# Designing a minibinder for an Mth938-like protein

The target is an Mth938-like domain-containing protein from unclassified Rickettsiales.

Target sequence: MLPLCFFFLNLIEKKKTRSKLQIEFENIENNLFINSYDSGYVIINKKKFRNLISINGNKIVQYDKPNNIYKNTFLDNLIKNADETKKKDLILFGTGVSVLNIPEEIKSFFYKNSVKFEIMNSLAAYKTYNILLHESRNFVSIIKVL

Starting binder sequence: NFTDADLAGKSPEEKEKIRKELEAFSKIREAIENSESMDELKEAVKPIEKELVEVYKEDGFENVTIYFDDDFEKAKEELGRITYEYMKDLVN

Folding the sequences together gives this model.
């Protein structure tokens, strides 16, 4: 009990100190379909994206290192803004070749705040992402590119 | 650094777009080398973002924003690495 609470408090404190370099791309029309993919990248519109991406509405952010899908400023902001985040139909996580479980601290926070999420391998996430977008769902995605 | 030989075999239109991308990313690397503070780096990057917007408008992206780590030395290191990776991807 106490060790887990102490660890979670330390995790919160550390996120003030680290924000990875990010390049955000914002589209003119809200049609950010994953058009194709190959080893190492996905193509959205006419541009290749690599490593780790987060997609929210008309904005894509690419991160320079995919080692920890659960440590990025996008996820930090979702956690910080739980009242808005719980309004999303889904937070979609694509965790790479295989399913990588969400850290228990974040999982517990999402459950306590009624934040809905799904975790799957990235290939499944590519397909699920396009389906949700076709259905005009209100969701955000964090996907490790294969 | 990347050379004209790295663009061999691409169409004239592809070469021109890649040249503009490489120029913009090369300017980011220069901003890293020349800036002495986070404020200087942010100011140096602003016009480069505008150049990237013009390049990526044809791909359907109306805005491009570069975010930095809060630590100046860390921001330079990460920005240098990712711009090099972008440039390498363009020619390969």
């Amino acid at each position: 009990m106490l060790p887990l609470c102490f660890f979670f408090l330390n995790l919160i404190e550390k996120k003030k100190t680290r924000s990875k370099l990010q390049i955000e791309f914002e589209n003119i029309e809200n049609n950010l379909f994953i058009n194709s993919y190959d080893s190492g990248y996905v193509i959205i519109n006419k541009k290749k994206f690599r490593n780790l991406i987060s997609i929210n509405g008309n904005k894509i952010v690419q991160y320079d290192k995919p080692n920890n899908i659960y440590k990025n400023t996008f996820l930090d902001n979702l956690i910080k803004n739980a009242d808005e985040t719980k309004k999303k139909d889904l937070i979609l996580f694509g965790t790479g070749v295989s399913v990588l479980n969400i850290p228990e601290e974040i999982k517990s926070f999402f459950y306590k705040n009624s934040v809905k999420f799904e975790i799957m391998n990235s290939l499944a996430a590519y397909k699920t992402y396009n389906i949700l977008l076709h259905e005009s769902r209100n969701f955000v995605s964090i996907i490790k590119v294969l | 650094n990347f050379t004209d030989a790295d663009l061999a075999g691409k169409s004239p239109e592809e070469k021109e777009k890649i040249r503009k991308e490489l120029e913009a990313f090369s300017k980011i690397r220069e901003a890293i080398e020349n800036s002495e503070s986070m404020d200087e780096l942010k100011e140096a990057v602003k016009p480069i973002e505008k150049e990237l917007v013009e390049v990526y408008k044809e791909d359907g992206f109306e805005n491009v924003t570069i975010y930095f780590d809060d630590d100046f030395e860390k921001a330079k290191e990460e920005l240098g690495r990712i711009t090099y990776e972008y440039m390498k991807d363009l020619v390969n």

All structures and binding changes described here are computed predictions, not laboratory observations.

## Design 1

The binder takes Y to R at position 56, in helix 2, and E to W at position 78, in helix 3. The starting design has no reliable placement on the target, so neither original residue has known contacts. Is this pair expected to strengthen the binder's hold?

Prediction: No, binding gets weaker. The variant cannot be placed reliably either, so no contacts explain the result. The starting design is kept.

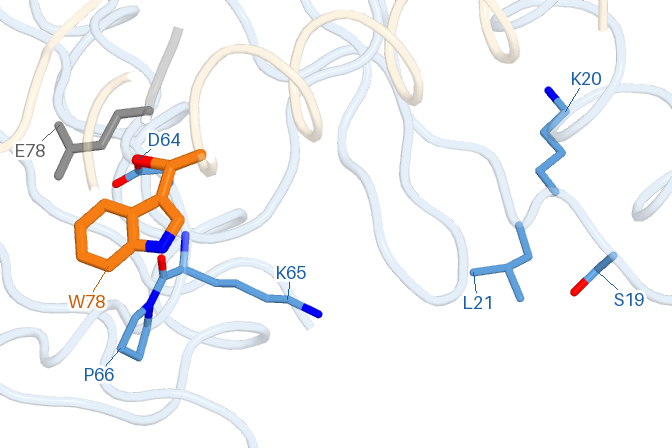
E to W at binder position 78, with the old side chain in gray, the new one in orange, and target residues including S19, K20 and L21 in blue. Throughout, dashed lines are the polar contacts of just the one model drawn; only those that persist from model to model count as bonds in the text.

## Design 2

Binder K50 lies in helix 2, with no contacts that can be assigned. Does K to P at position 50 improve predicted binding?

Prediction: Yes, and this becomes the best design so far. The binder now has a defined placement, although P50 makes no lasting contact with the target. Proline restricts the backbone and can bend a helix, so it may act indirectly, through the binder's shape.

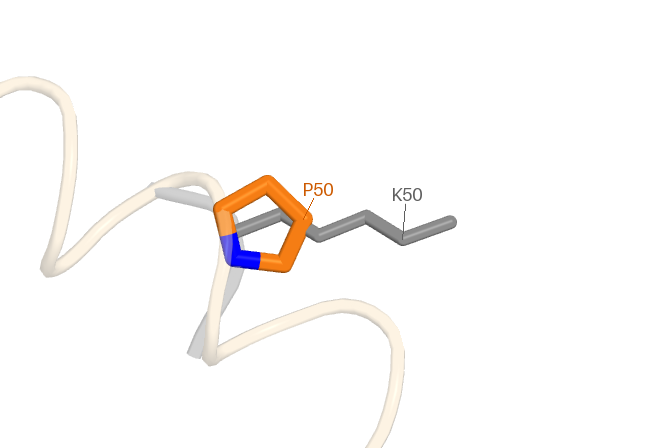
K to P at binder position 50, with no target residue near enough to draw.

## Design 3

Binder F61, in a loop, nestles among target F25, E26, L32, I44, N45, K47, F49 and I60. Is the variant with F to W at position 61 expected to bind worse?

Prediction: Yes, far worse, and F61 stays. The variant has no dependable placement. This largely hydrophobic pocket may fit a phenyl ring but lack room for tryptophan's larger indole.

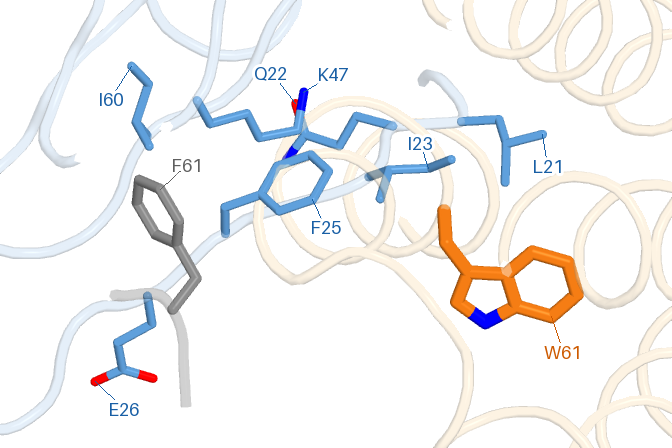
F to W at binder position 61, shown with target residues including F25, E26, K47 and I60.

## Design 4

Binder Y67, in strand 1, pairs its backbone with target Q22, lies against Q22 and E24, and hydrogen-bonds to E24. Is modelled complex formation favoured or disfavoured by Y to F at position 67?

Prediction: Strongly disfavoured, so Y67 is retained. The binder's position on the target becomes uncertain. Phenylalanine lacks only the hydroxyl, which suggests that this group matters here, perhaps through the bond to target E24.

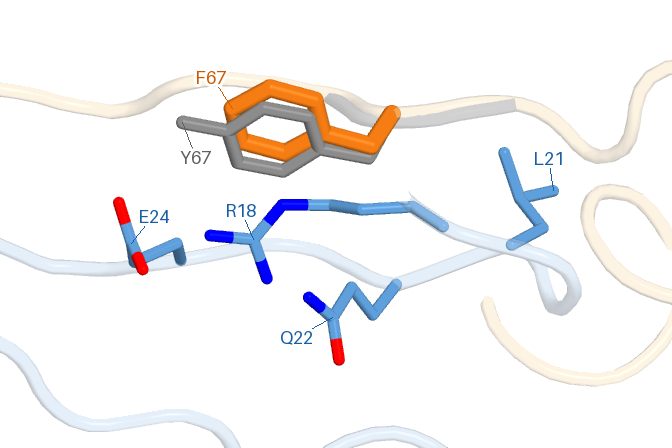
Y to F at binder position 67, with target R18, L21, Q22 and E24.

## Design 5

In helix 3, binder E78 touches target L21, and binder D89 touches target R50. Do E to W at position 78 and D to Y at position 89 strengthen the predicted hold on the target?

Prediction: No, binding gets much weaker, and neither is kept. No trustworthy complex emerges. Trading two acids for bulky aromatics could crowd the interface or remove attraction to basic target residues, but the two effects cannot be separated.

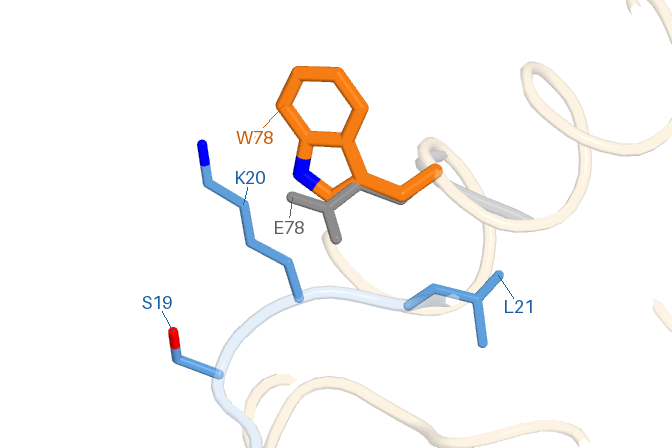
E to W at binder position 78, with target S19, K20 and L21.

## Design 6

Binder D59, in helix 2, shares a backbone hydrogen bond with target K46 and rests against K46 and K47. Binder N63, in strand 1, touches target E26 and bonds to it both backbone to backbone and through a side chain. Do D to W at position 59 and N to K at position 63 improve predicted binding?

Prediction: No, they make it far worse, and both are dropped. The new contacts cannot be established. Losing an acid beside the target's lysines, or asparagine's hydrogen-bond geometry, could each be responsible.

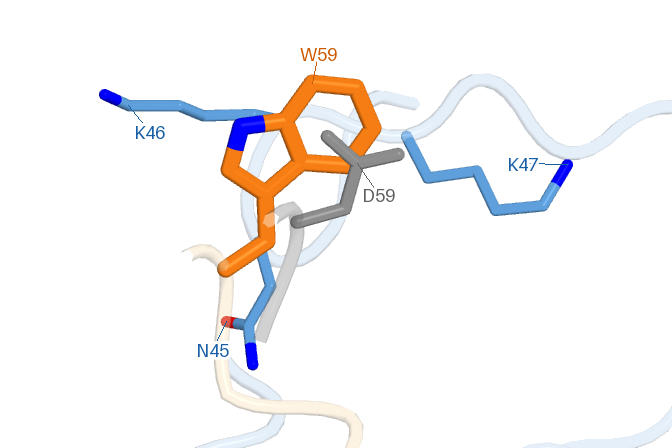
D to W at binder position 59, with target N45, K46 and K47.

## Design 7

Binder E62, in strand 1, pairs its backbone with target E26, touches target I28 and hydrogen-bonds to the I28 backbone. Is the variant with E to D at position 62 expected to bind worse?

Prediction: No, far better. D62 joins P50 in the best design so far, keeping the earlier interactions and adding contact with target N27. Binder N63 now reaches target I28, while binder D69 gains a hydrogen bond to target S19 and contact with K20. Binder D59 loses touch with target K47, as does binder F68 with target L21. Aspartate carries the same charge on a shorter side chain, which may let the strand sit more snugly against the target's loop.

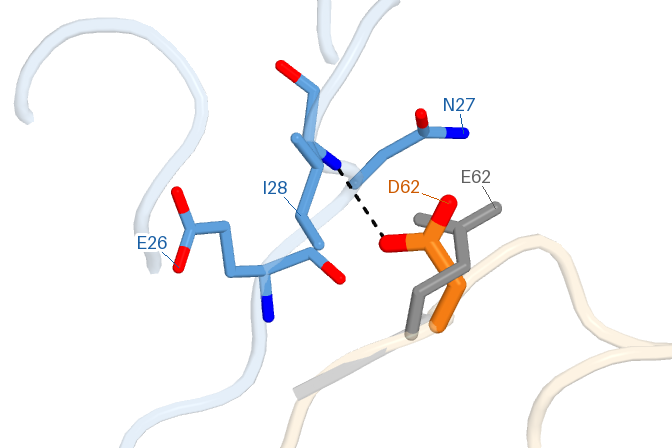
E to D at binder position 62, with target E26, N27 and I28.

## Design 8

Binder D62 bonds to the backbones of target E26 and I28 and touches N27 and I28, while binder E78 now rests on target S19. Is modelled complex formation favoured or disfavoured by D to H at position 62 with E to M at position 78?

Prediction: Heavily disfavoured, so both acids remain. The variant finds no convincing placement. Histidine may be a poor substitute for a small carboxylate beside the target's backbone, though the methionine could also contribute.

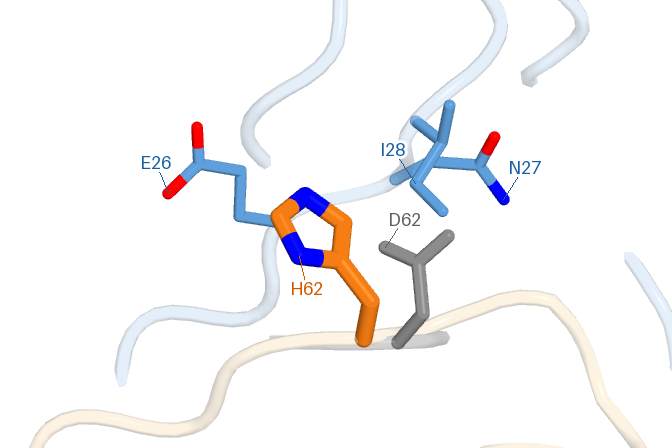
D to H at binder position 62, with target E26, N27 and I28.

## Design 9

Binder D69, in a loop, sits against target S19, K20 and L21, hydrogen-bonding to S19 and to the backbones of the other two. Does D to Q at position 69 strengthen the computed hold on the target?

Prediction: No, binding gets much weaker, and D69 stays. Binder Q69 touches only target K20 and loses the hydrogen bonds. A new salt bridge from binder D89 to target R50 does not make up for this. A compact, charged acceptor probably suits this stretch of target backbone better than a longer, neutral amide.

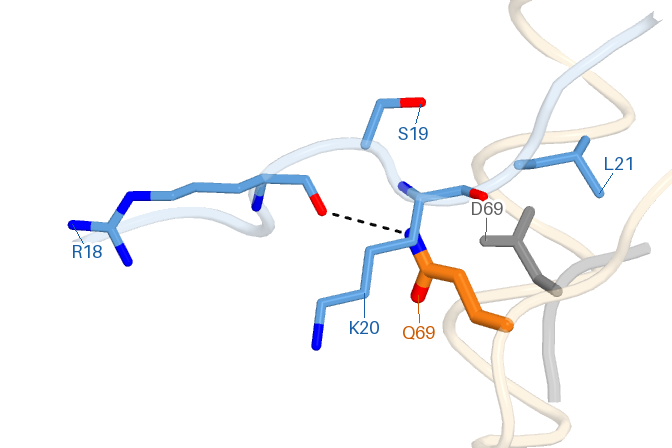
D to Q at binder position 69, with target R18, S19, K20 and L21.

## Design 10

The backbone of binder G60, in a loop, hydrogen-bonds to target N27 and N45. Binder N63 bonds to target E26 and touches I28. Do G to P at position 60 and N to Y at position 63 improve predicted binding?

Prediction: No, they make it far worse and are set aside. The complex is too uncertain to read. Proline lacks a backbone NH and cannot adopt many of glycine's conformations, while tyrosine may crowd the strand. Either could explain the loss.

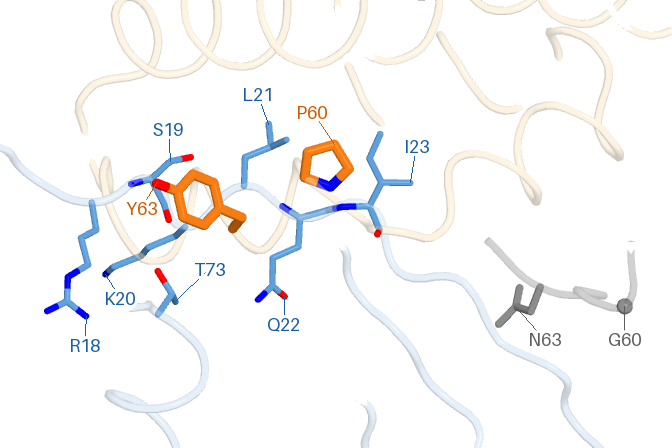
N to Y at binder position 63 and G to P at position 60, with target residues including L21, Q22 and I23.

## Design 11

Neither binder F72, in a loop, nor binder T83, in helix 3, touches the target consistently. Is the variant with F to D at position 72 and T to V at position 83 expected to bind worse?

Prediction: No, better, and both enter the best design so far. D72 still makes no regular contact, and V83 only grazes target L21. Elsewhere, binder F25, D59 and F68 gain contact with target I23, K47 and L21, respectively. Binder D62 loses contact with target N27, binder N63 with target I28, and binder Y67 loses its hydrogen bond to target E24, so that bond appears dispensable here. The pair may subtly adjust how the binder sits, but neither substitution can be credited alone.

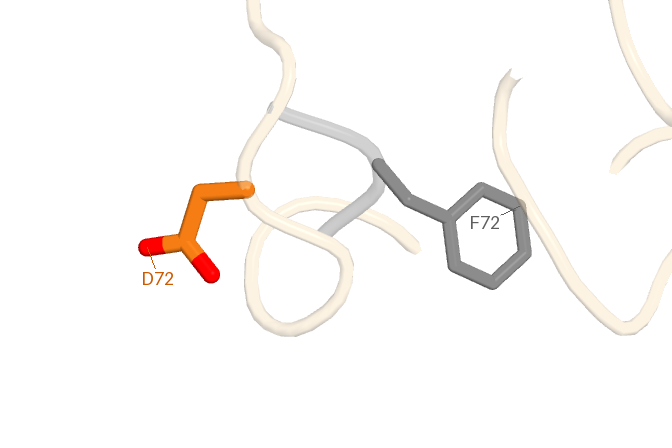
F to D at binder position 72, with no target residue within drawing range.

## Design 12

Binder E16, in helix 1, has no persistent target contact, and the terminal binder N92 just brushes target K48 and R50. Is modelled complex formation favoured or disfavoured by E to K at position 16 with N to S at position 92?

Prediction: Strongly disfavoured, and neither is carried forward. The binder docks differently, with neither new residue steadily touching the target. The small local contact changes do not explain so large a drop.

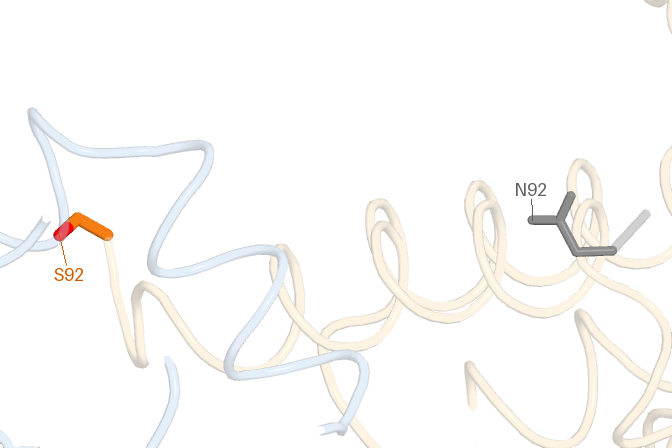
N to S at binder position 92, with no target residue close enough to show.

## Design 13

Binder N63 holds target E26 through backbone pairing and side-chain hydrogen bonding. Does N to W at position 63 strengthen the binder's predicted grip?

Prediction: No, binding gets much weaker, so N63 remains. The binder adopts another arrangement, with W63 against target Q22, I23, E24, F49 and Q62 and no longer bonded to E26. The large ring probably cannot fit the original strand pairing. The earlier lysine and tyrosine variants agree with a need for a small polar residue, though each included a second substitution.

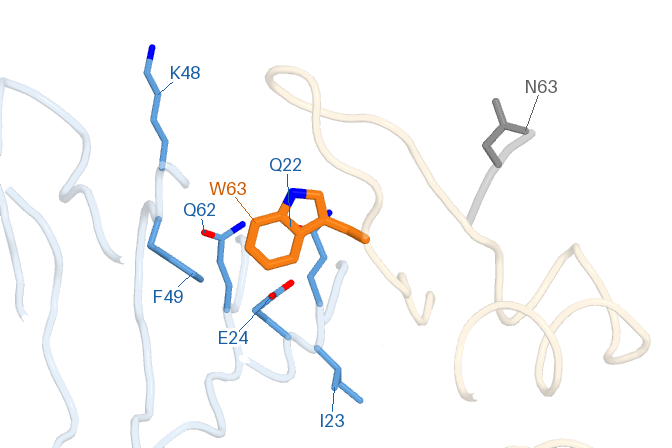
N to W at binder position 63, with target residues including Q22, I23, E24, F49 and Q62.

## Design 14

Binder F68, in strand 1, leans on target L21. Does F to K at position 68 improve computed binding?

Prediction: No, it makes binding far worse, and F68 is kept. K68 still touches target L21, but the binder shifts. Binder D62 and N63 gain packing against target N27 and E26, respectively, while binder L79 leaves target K20. A flexible, charged side chain probably supports this hydrophobic contact less well than a ring.

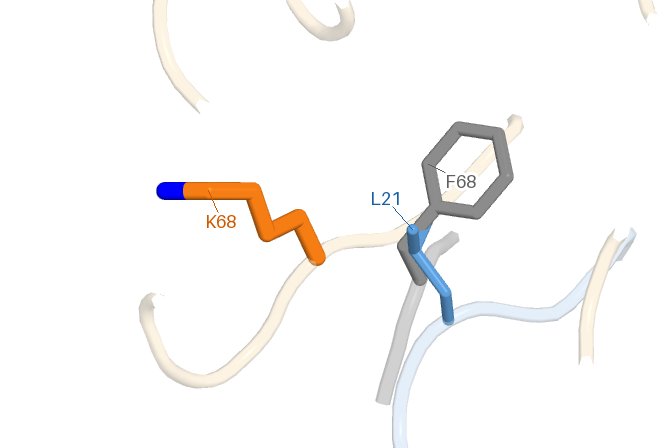
F to K at binder position 68, with target L21.

## Design 15

Binder F68, which rests against target L21, now gives way to another hydrophobic residue. Is the variant with F to L at position 68 expected to bind worse?

Prediction: Yes, far worse, so the best design so far is unchanged. L68 keeps the contact with target L21, yet the binder again moves. Taken with the lysine result, this suggests that hydrophobicity is not enough and that phenylalanine's size or flat shape helps seat the binder.

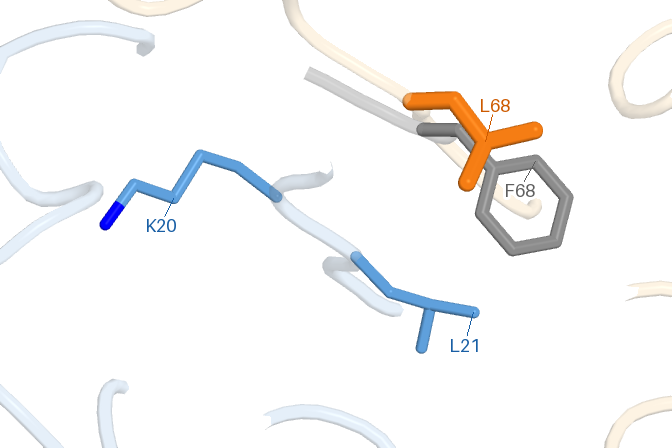
F to L at binder position 68, with target K20 and L21.

## Design 16

The binder's own F25, in helix 1, lies against target I23. Is modelled complex formation favoured or disfavoured by F to K at position 25?

Prediction: Greatly disfavoured, and the phenylalanine stays. K25 has no stable target contact, and the binder is displaced. Binder L79 trades target K20 for I12, and binder Y86 picks up target L4. The ring likely provides hydrophobic packing that lysine cannot, and may also support the binder's fold.

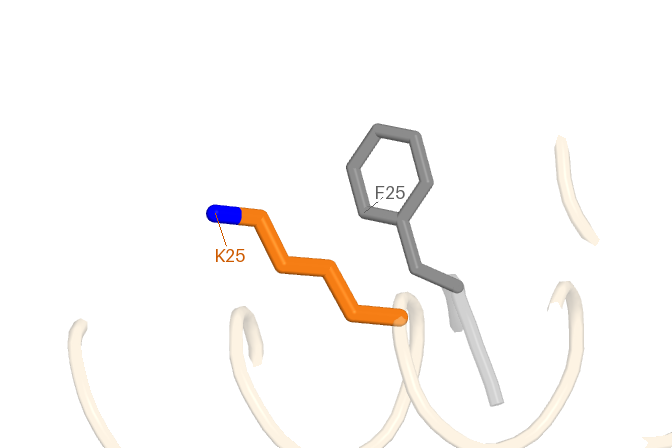
F to K at binder position 25, with no target residue near enough to appear.

## Design 17

Binder E58, in helix 2, makes only glancing contact with target K46. Does E to R at position 58 strengthen the predicted hold on the target?

Prediction: No, binding gets much weaker, and E58 is retained. The variant cannot be positioned with confidence. So light a contact explains little, but reversing the charge near target K46, K47 and K48 may turn attraction into repulsion.

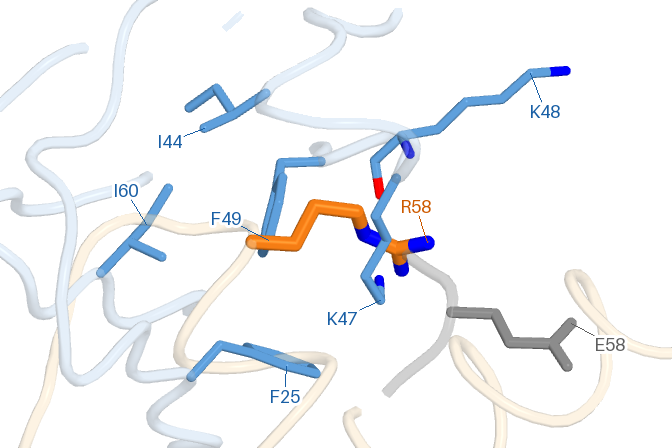
E to R at binder position 58, with target residues including I44, K47, K48 and F49.

## The best design overall

Design 11 is the best overall and is predicted to bind far better than the start, with a confidently modelled interface. It carries K to P at position 50, E to D at position 62, F to D at position 72 and T to V at position 83.

Final binder sequence: NFTDADLAGKSPEEKEKIRKELEAFSKIREAIENSESMDELKEAVKPIEPELVEVYKEDGFDNVTIYFDDDDEKAKEELGRIVYEYMKDLVN

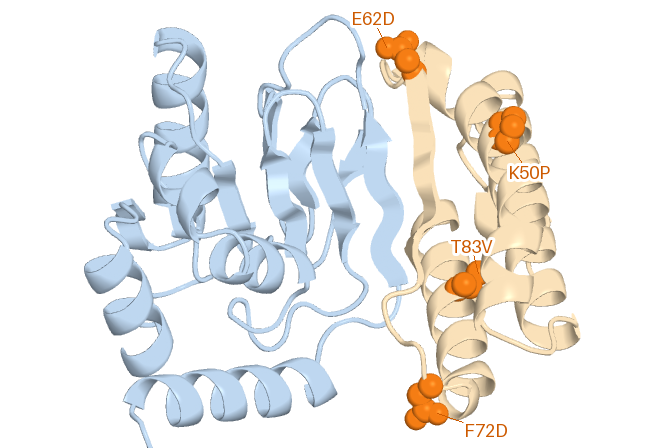
The whole final complex, with the target in pale blue, the binder in pale orange, and side chains that differ from the start as orange spheres.

## What this target wants from a binder

The predictions favour an interface built on backbone pairing: binder D62 and N63 with target E26, then binder T65, Y67 and D69 with target E24, Q22 and K20, respectively. Short polar side chains do best at binder positions 62, 63 and 69. In the final complex, binder D62 bonds to the backbone of target I28, while binder D69 forms a salt bridge with target R18 and hydrogen bonds with Q22 and T73.

Aromatic residues of particular shapes are favoured around this strand. Phenylalanine suits binder position 61, in the pocket lined by target F25, L32, I44 and F49, and binder positions 68 and 25, against target L21 and I23. Tyrosine is preferred to phenylalanine at binder position 67.

The predictions also favour keeping binder E58 near the target's lysines and, less certainly, D59 and G60, which are changed only alongside other residues. Binder P50 and the pair D72 and V83 are worth keeping despite little direct contact. The substitutions to avoid are those that enlarge the short polar residues, resize the phenylalanines or replace them with lysine, or put positive charge beside the target's lysine cluster.